The starting design was a 67-residue helical minibinder set against the cobalamin biosynthesis protein CbiX from Pseudomonadota.

Target sequence: MWSSKMTILKKRRYHMLLKKNSTAVVLLAHGSSDPNWKNPFIELTKETLLEGGLRKVSLAFFELEKPSLEDIVAKLHTEGEKNIFIFPVLLANGYHLKIDLPKRLKLLNEKYPGLEFATGSALIEQLNVRKSISELIKQVTFS

Starting design: MIDFSGMTDEEIDAYIRRAKSVEEAKAILEGLAALFDQRMRAGDSDGAKRVLDRIQLAIDVKQALAQ

Structure prediction before any mutation:
Amino acid sequence: MWSSKMTILKKRRYHMLLKKNSTAVVLLAHGSSDPNWKNPFIELTKETLLEGGLRKVSLAFFELEKPSLEDIVAKLHTEGEKNIFIFPVLLANGYHLKIDLPKRLKLLNEKYPGLEFATGSALIEQLNVRKSISELIKQVTFS
Amino acid sequence: MIDFSGMTDEEIDAYIRRAKSVEEAKAILEGLAALFDQRMRAGDSDGAKRVLDRIQLAIDVKQALAQ
Repeated sequence: MWSSKMTILKKRRYHMLLKKNSTAVVLLAHGSSDPNWKNPFIELTKETLLEGGLRKVSLAFFELEKPSLEDIVAKLHTEGEKNIFIFPVLLANGYHLKIDLPKRLKLLNEKYPGLEFATGSALIEQLNVRKSISELIKQVTFS
Repeated sequence: MIDFSGMTDEEIDAYIRRAKSVEEAKAILEGLAALFDQRMRAGDSDGAKRVLDRIQLAIDVKQALAQ
């Protein structure tokens, strides 16, 4: 369950943000020139929308695939969204999270001064993701 | 479950906008989930992406009806 005060407080803030019905979520995947590479991320977007509790969920890519982050942010801005939570669907904290995304968000803030961005952490930093990976390794090794 | 196969995006959008209750919007979402899966299994990922737009519209309509 919730294991510490800081973990509980972080989860409370996340829930408060979503309960305002004011946050648009962007799933931000790497992208590829392979036209089939995106298919699991399209599936993830459908699953995330149908899980419920999130008003707006869009899929975007860092490169090589449409829509780009900038395409989606422009669309959300036109639709009147003010608070955008960017969830990077990236395994680790590499170039895109350390350098690329911060630079692009700075430029987007300059272009759309009324927007507020928040970003999630890399997947491998998420305890429940690590647990799921460990469990999956057992399943595929002993199945 | 509502069968959207054979309908155009515009026909689906019109159907969604006519929903009168949260229960109808939920039924629409179930039909859209089925359409999405059908298109993905057929290798039509672009068509499946367009169903995501319909799913988003149905969520918007459901939220409006719940107010």

The binder's second and third helices lay along a target helix bearing I42, E43, T45, K46, L49 and L50. Binder F36, M40 and L52 covered its middle, L29, I55 and I59 met its two leucines, and Q56 hydrogen-bonded to the target backbone at R55 and V57. All structures and effects on binding described here came from computational prediction, not from experiment. Each trial edited the best binder so far, called the parent sequence.

The first trial, K49→M, was superior by the score. The lysine had rested against target K38 and I42 and hydrogen-bonded to the backbone of target K66. Methionine gave up that bond but kept the packing, and probably gained by removing a positive charge from beside the target's lysines. The edit was carried forward.

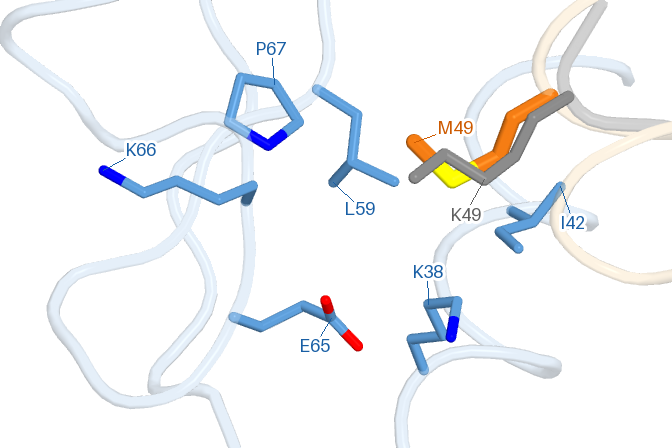
K49→M near target K38, I42 and K66, with the old side chain gray, the new one orange and target residues blue. Throughout, dashed lines are the polar contacts of just the one model drawn; the description keeps to bonds found in a majority of the models.

D37→F proved far inferior to the parent sequence. The aspartate had formed a salt bridge with target K46, whereas phenylalanine found no lasting contact. That bridge was apparently worth more than any relief from repulsion by nearby target E43, so D37 stayed.

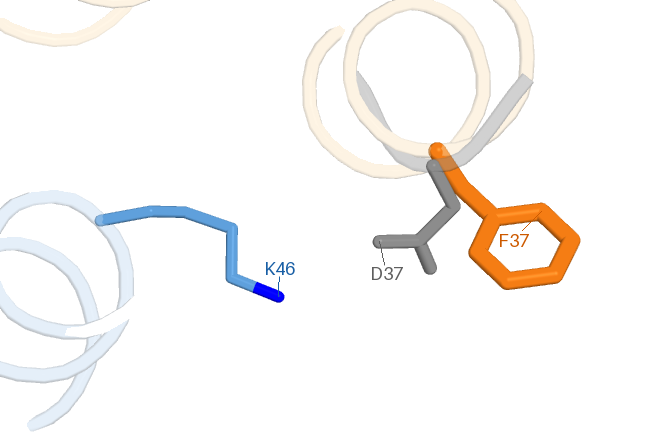
D37→F beside target K46.

With F36→Y, the design was inferior by the score and was dropped. Tyrosine lay against target I42, E43 and K46 as phenylalanine had, and added a hydrogen bond to E43. The extra bond did not ensure a gain, perhaps because the hydroxyl was costly to fit and strip of water there.

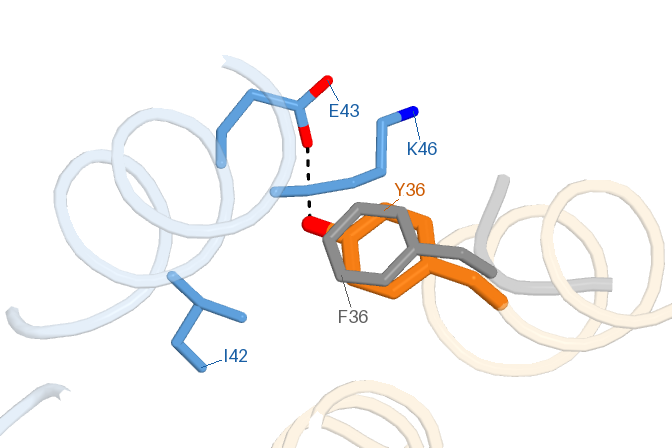
F36→Y among target I42, E43 and K46.

F36→Y + D46→S + Q56→I also came out inferior. Tyrosine again bonded to target E43, while serine forfeited the salt bridge from binder D46 to target K38. Isoleucine touched target L49 and K56 but could not make glutamine's backbone hydrogen bonds. Since the tyrosine had been a setback alone, the cost of the other edits remained unclear. None was kept.

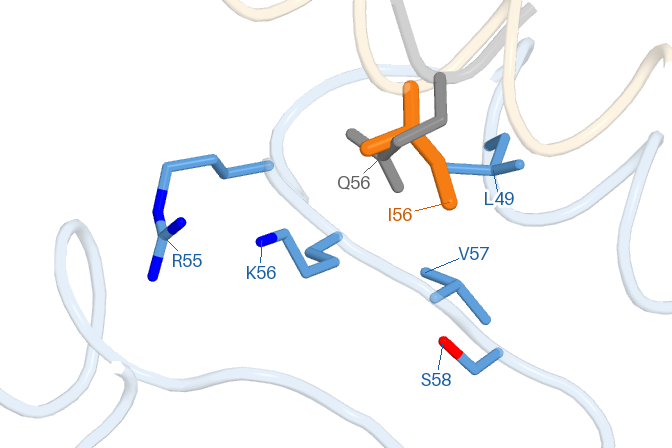
Q56→I near target L49, R55, K56 and V57.

The combination M40→I + I55→N + D60→N was far inferior, and was discarded. In the parent sequence, M40 had covered target N39 and E43, I55 had met target L49, and D60 had only grazed target R55. The variant could not be placed reliably on the target, so this trial could not single out a cause.

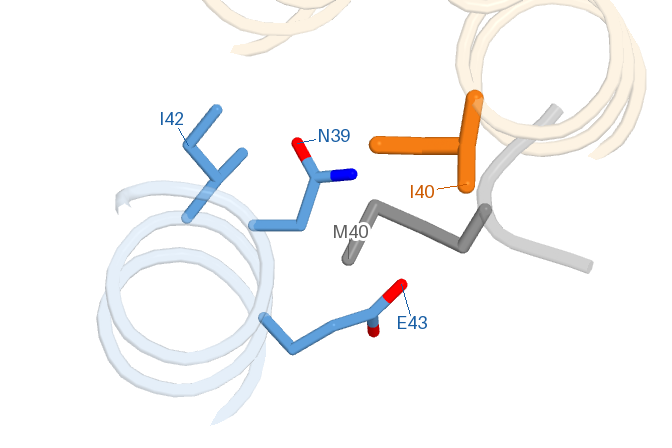
M40→I near target N39, I42 and E43.

L52→N alone gave a far inferior design and was rejected. Leucine had lain against target T45 and K46, and without it the predicted binding arrangement became uncertain. Threonine's methyl group and lysine's hydrocarbon stem offer nonpolar surface, which a short polar amide probably covered poorly.

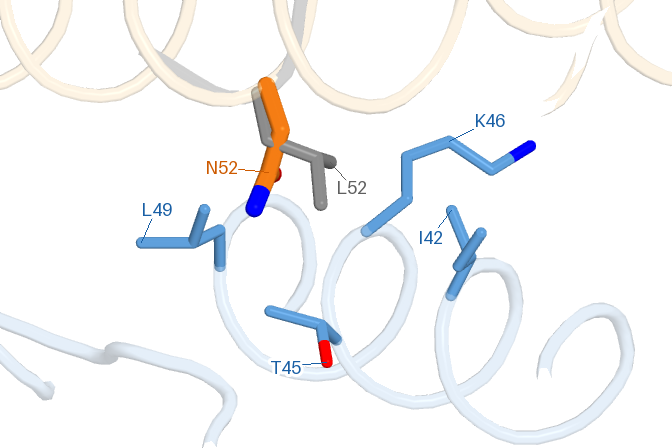
L52→N, overlaid on the earlier design's pose, with target I42, T45, K46 and L49.

L29→I was about level with the parent sequence by the score. Leucine by now only brushed target L50, and isoleucine did the same. So light a contact seemed indifferent to where the side chain branched, and leucine remained.

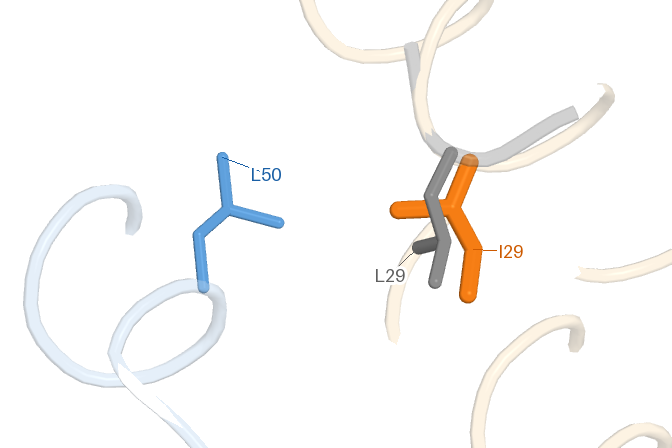
L29→I beside target L50.

For I59→L, the score was likewise essentially unchanged. Both isomers packed against target L49, suggesting that a medium-sized nonpolar side chain sufficed in either shape. The parent sequence kept isoleucine.

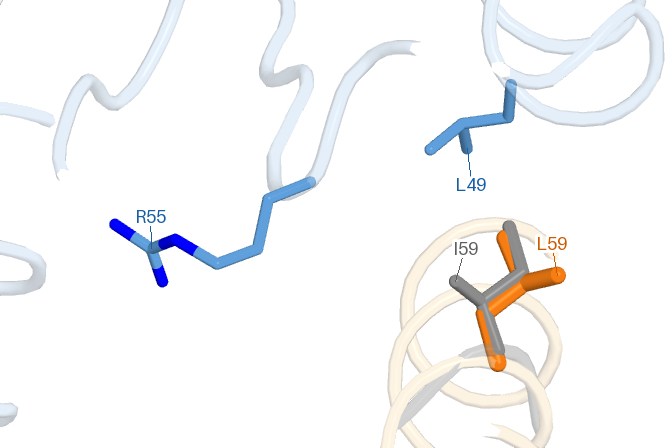
I59→L near target L49 and R55.

F36→W was far inferior by the score and was not retained. Tryptophan touched the same target residues as phenylalanine, I42, E43 and K46, but binder M40 lost its contact with E43. Together with the tyrosine result, this suggested little room for anything larger than phenylalanine.

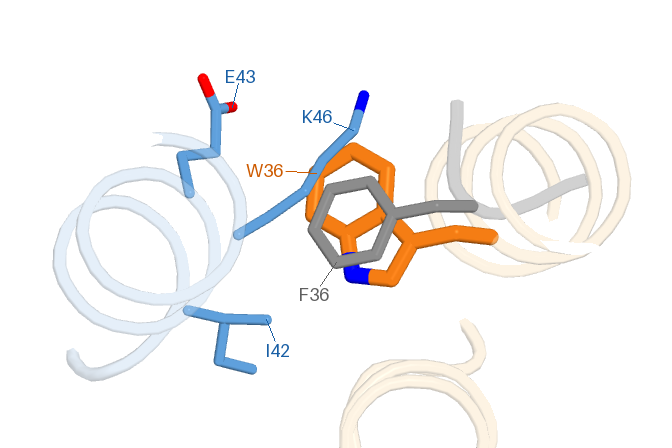
F36→W among target I42, E43 and K46.

Pairing M40→K + I55→F produced a far inferior design. Lysine made a salt bridge with target E43 but left target N39, and phenylalanine moved from target L49 to K46 and L50. Binder D37 also lost its bridge to target K46. The new ion pair may not have repaid these disruptions, though the two edits could not be judged separately. Both were dropped.

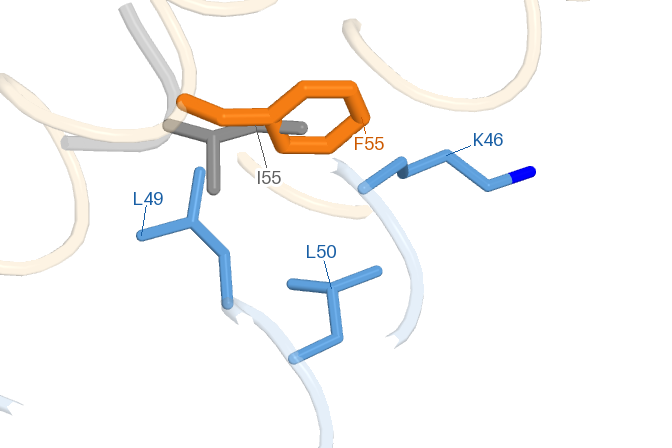
I55→F near target K46, L49 and L50.

S45→P left the design roughly on a par with the parent sequence. Serine's hydrogen bond to target N39 gave way to packing against target K38. Proline often disrupts helices, but was probably tolerated because this position lay near the start of the third helix. Serine was retained.

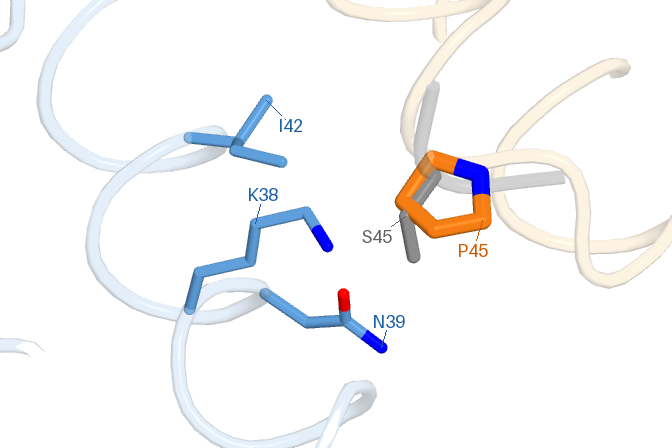
S45→P near target K38, N39 and I42.

A33→S + Q63→R was superior by the score, and became the parent sequence. Alanine had scarcely reached target L50, whereas serine hydrogen-bonded to target K46. Arginine lay against target R55 as glutamine had, despite bringing like charges together. The new hydrogen bond was a plausible source of the gain, but neither edit was tried alone on that parent sequence.

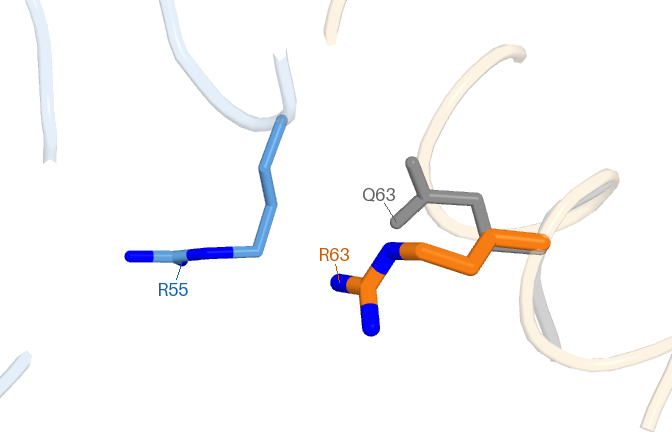
Q63→R beside target R55.

M40→H + I59→W + R63→Q turned out far inferior. Histidine hydrogen-bonded to target E43, and tryptophan spread over target L49, L50 and G52 and bonded to the backbone of L54 and R55. The restored glutamine, however, made no persistent contact. Binder I55 also left target L49, binder Q56 lost its bond to target R55, and binder D53 lost its salt bridge with target K75. The bulky ring may have displaced the third helix, although its effect was not isolated. All three edits were discarded.

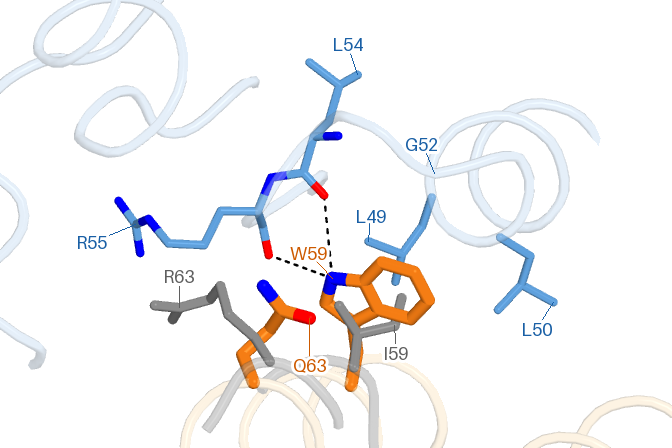
I59→W + R63→Q near target L49, L50, G52, L54 and R55.

By the score, L29→M + F36→L + M49→Y was superior. Methionine firmed up the faint contact with target L50, and the smaller leucine kept target I42 and K46 while releasing E43. Tyrosine left target K38, held I42, reached target L59 and P67, and hydrogen-bonded to the L59 backbone. Binder L52 also gained target I42. Less bulk at position 36 and more reach at 49 may have improved the fit, but the credit belonged to the set, which was carried forward whole.

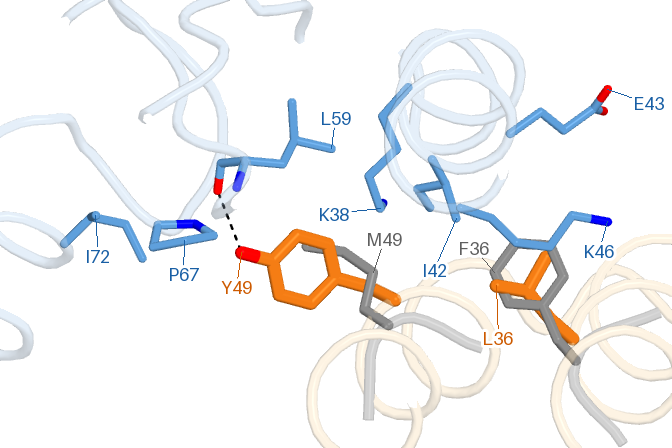
F36→L + M49→Y among target I42, K46, L59 and P67.

I55→N, this time alone, was far inferior to the parent sequence. Isoleucine had packed against target L49, whereas asparagine only skimmed target K46 and L49. Binder M29 lost target L50, and binder D37 lost its salt bridge. A polar amide facing leucine probably unsettled this nonpolar patch, which could also help explain the earlier triple edit containing it. Isoleucine stayed.

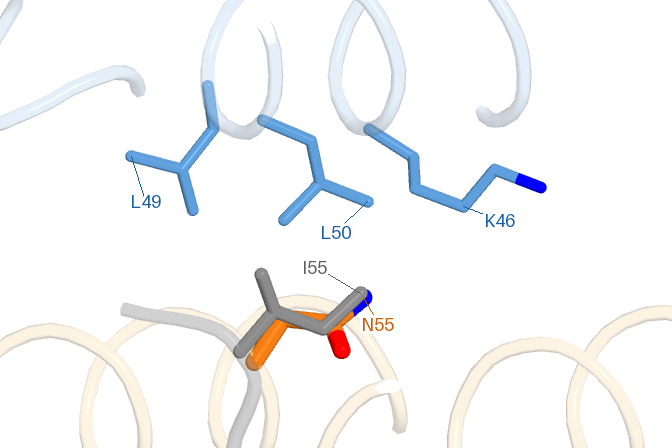
I55→N near target K46, L49 and L50.

Q56→W yielded an inferior design and was set aside. Tryptophan preserved the packing on target K56 and the hydrogen bond to the R55 backbone, but lost the one to V57. Glutamine's amide can both donate and accept hydrogen bonds, which probably suited this exposed backbone better than a ring that can only donate.

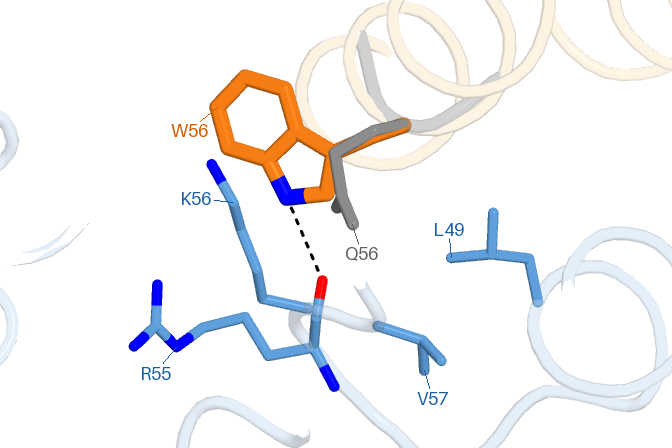
Q56→W near target L49, R55, K56 and V57.

The best design overall was therefore the one made by L29→M + F36→L + M49→Y. It differed from the start by L29→M + A33→S + F36→L + K49→Y + Q63→R, was far superior to it by the score, and had a confidently predicted interface.

Final design: MIDFSGMTDEEIDAYIRRAKSVEEAKAIMEGLSALLDQRMRAGDSDGAYRVLDRIQLAIDVKRALAQ

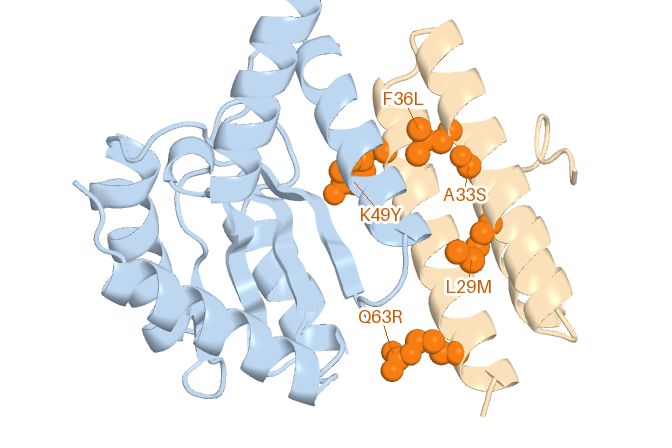
The whole final complex, with the target pale blue, the binder pale orange and side chains that differ from the start as orange spheres.

The predictions favored a binder that covered the target helix from I42 to L50 with medium-sized nonpolar side chains. Binder L52 and I55 mattered especially, since asparagine at either position was very costly. Position 59 accepted isoleucine or leucine, and position 36 suited phenylalanine or, within a combination, leucine. Position 49 did better with an uncharged side chain, methionine or, in that same combination, a tyrosine reaching target L59. Methionines at binder positions 29 and 40 completed the cover, although M40 was only ever replaced alongside other edits.

Around this core, the predictions favored aspartate at binder position 37 to pair with target K46, and glutamine at 56 to bond with the target backbone. The best design also had S33 bonding to target K46, D46 and D53 pairing with target K38 and K75, and R63 resting on target R55, though their individual worth was not established. The changes to avoid, by these predictions, were larger rings at position 36, polar amides in the nonpolar core, and new contacts gained at the expense of the D37 salt bridge or the Q56 hydrogen bonds.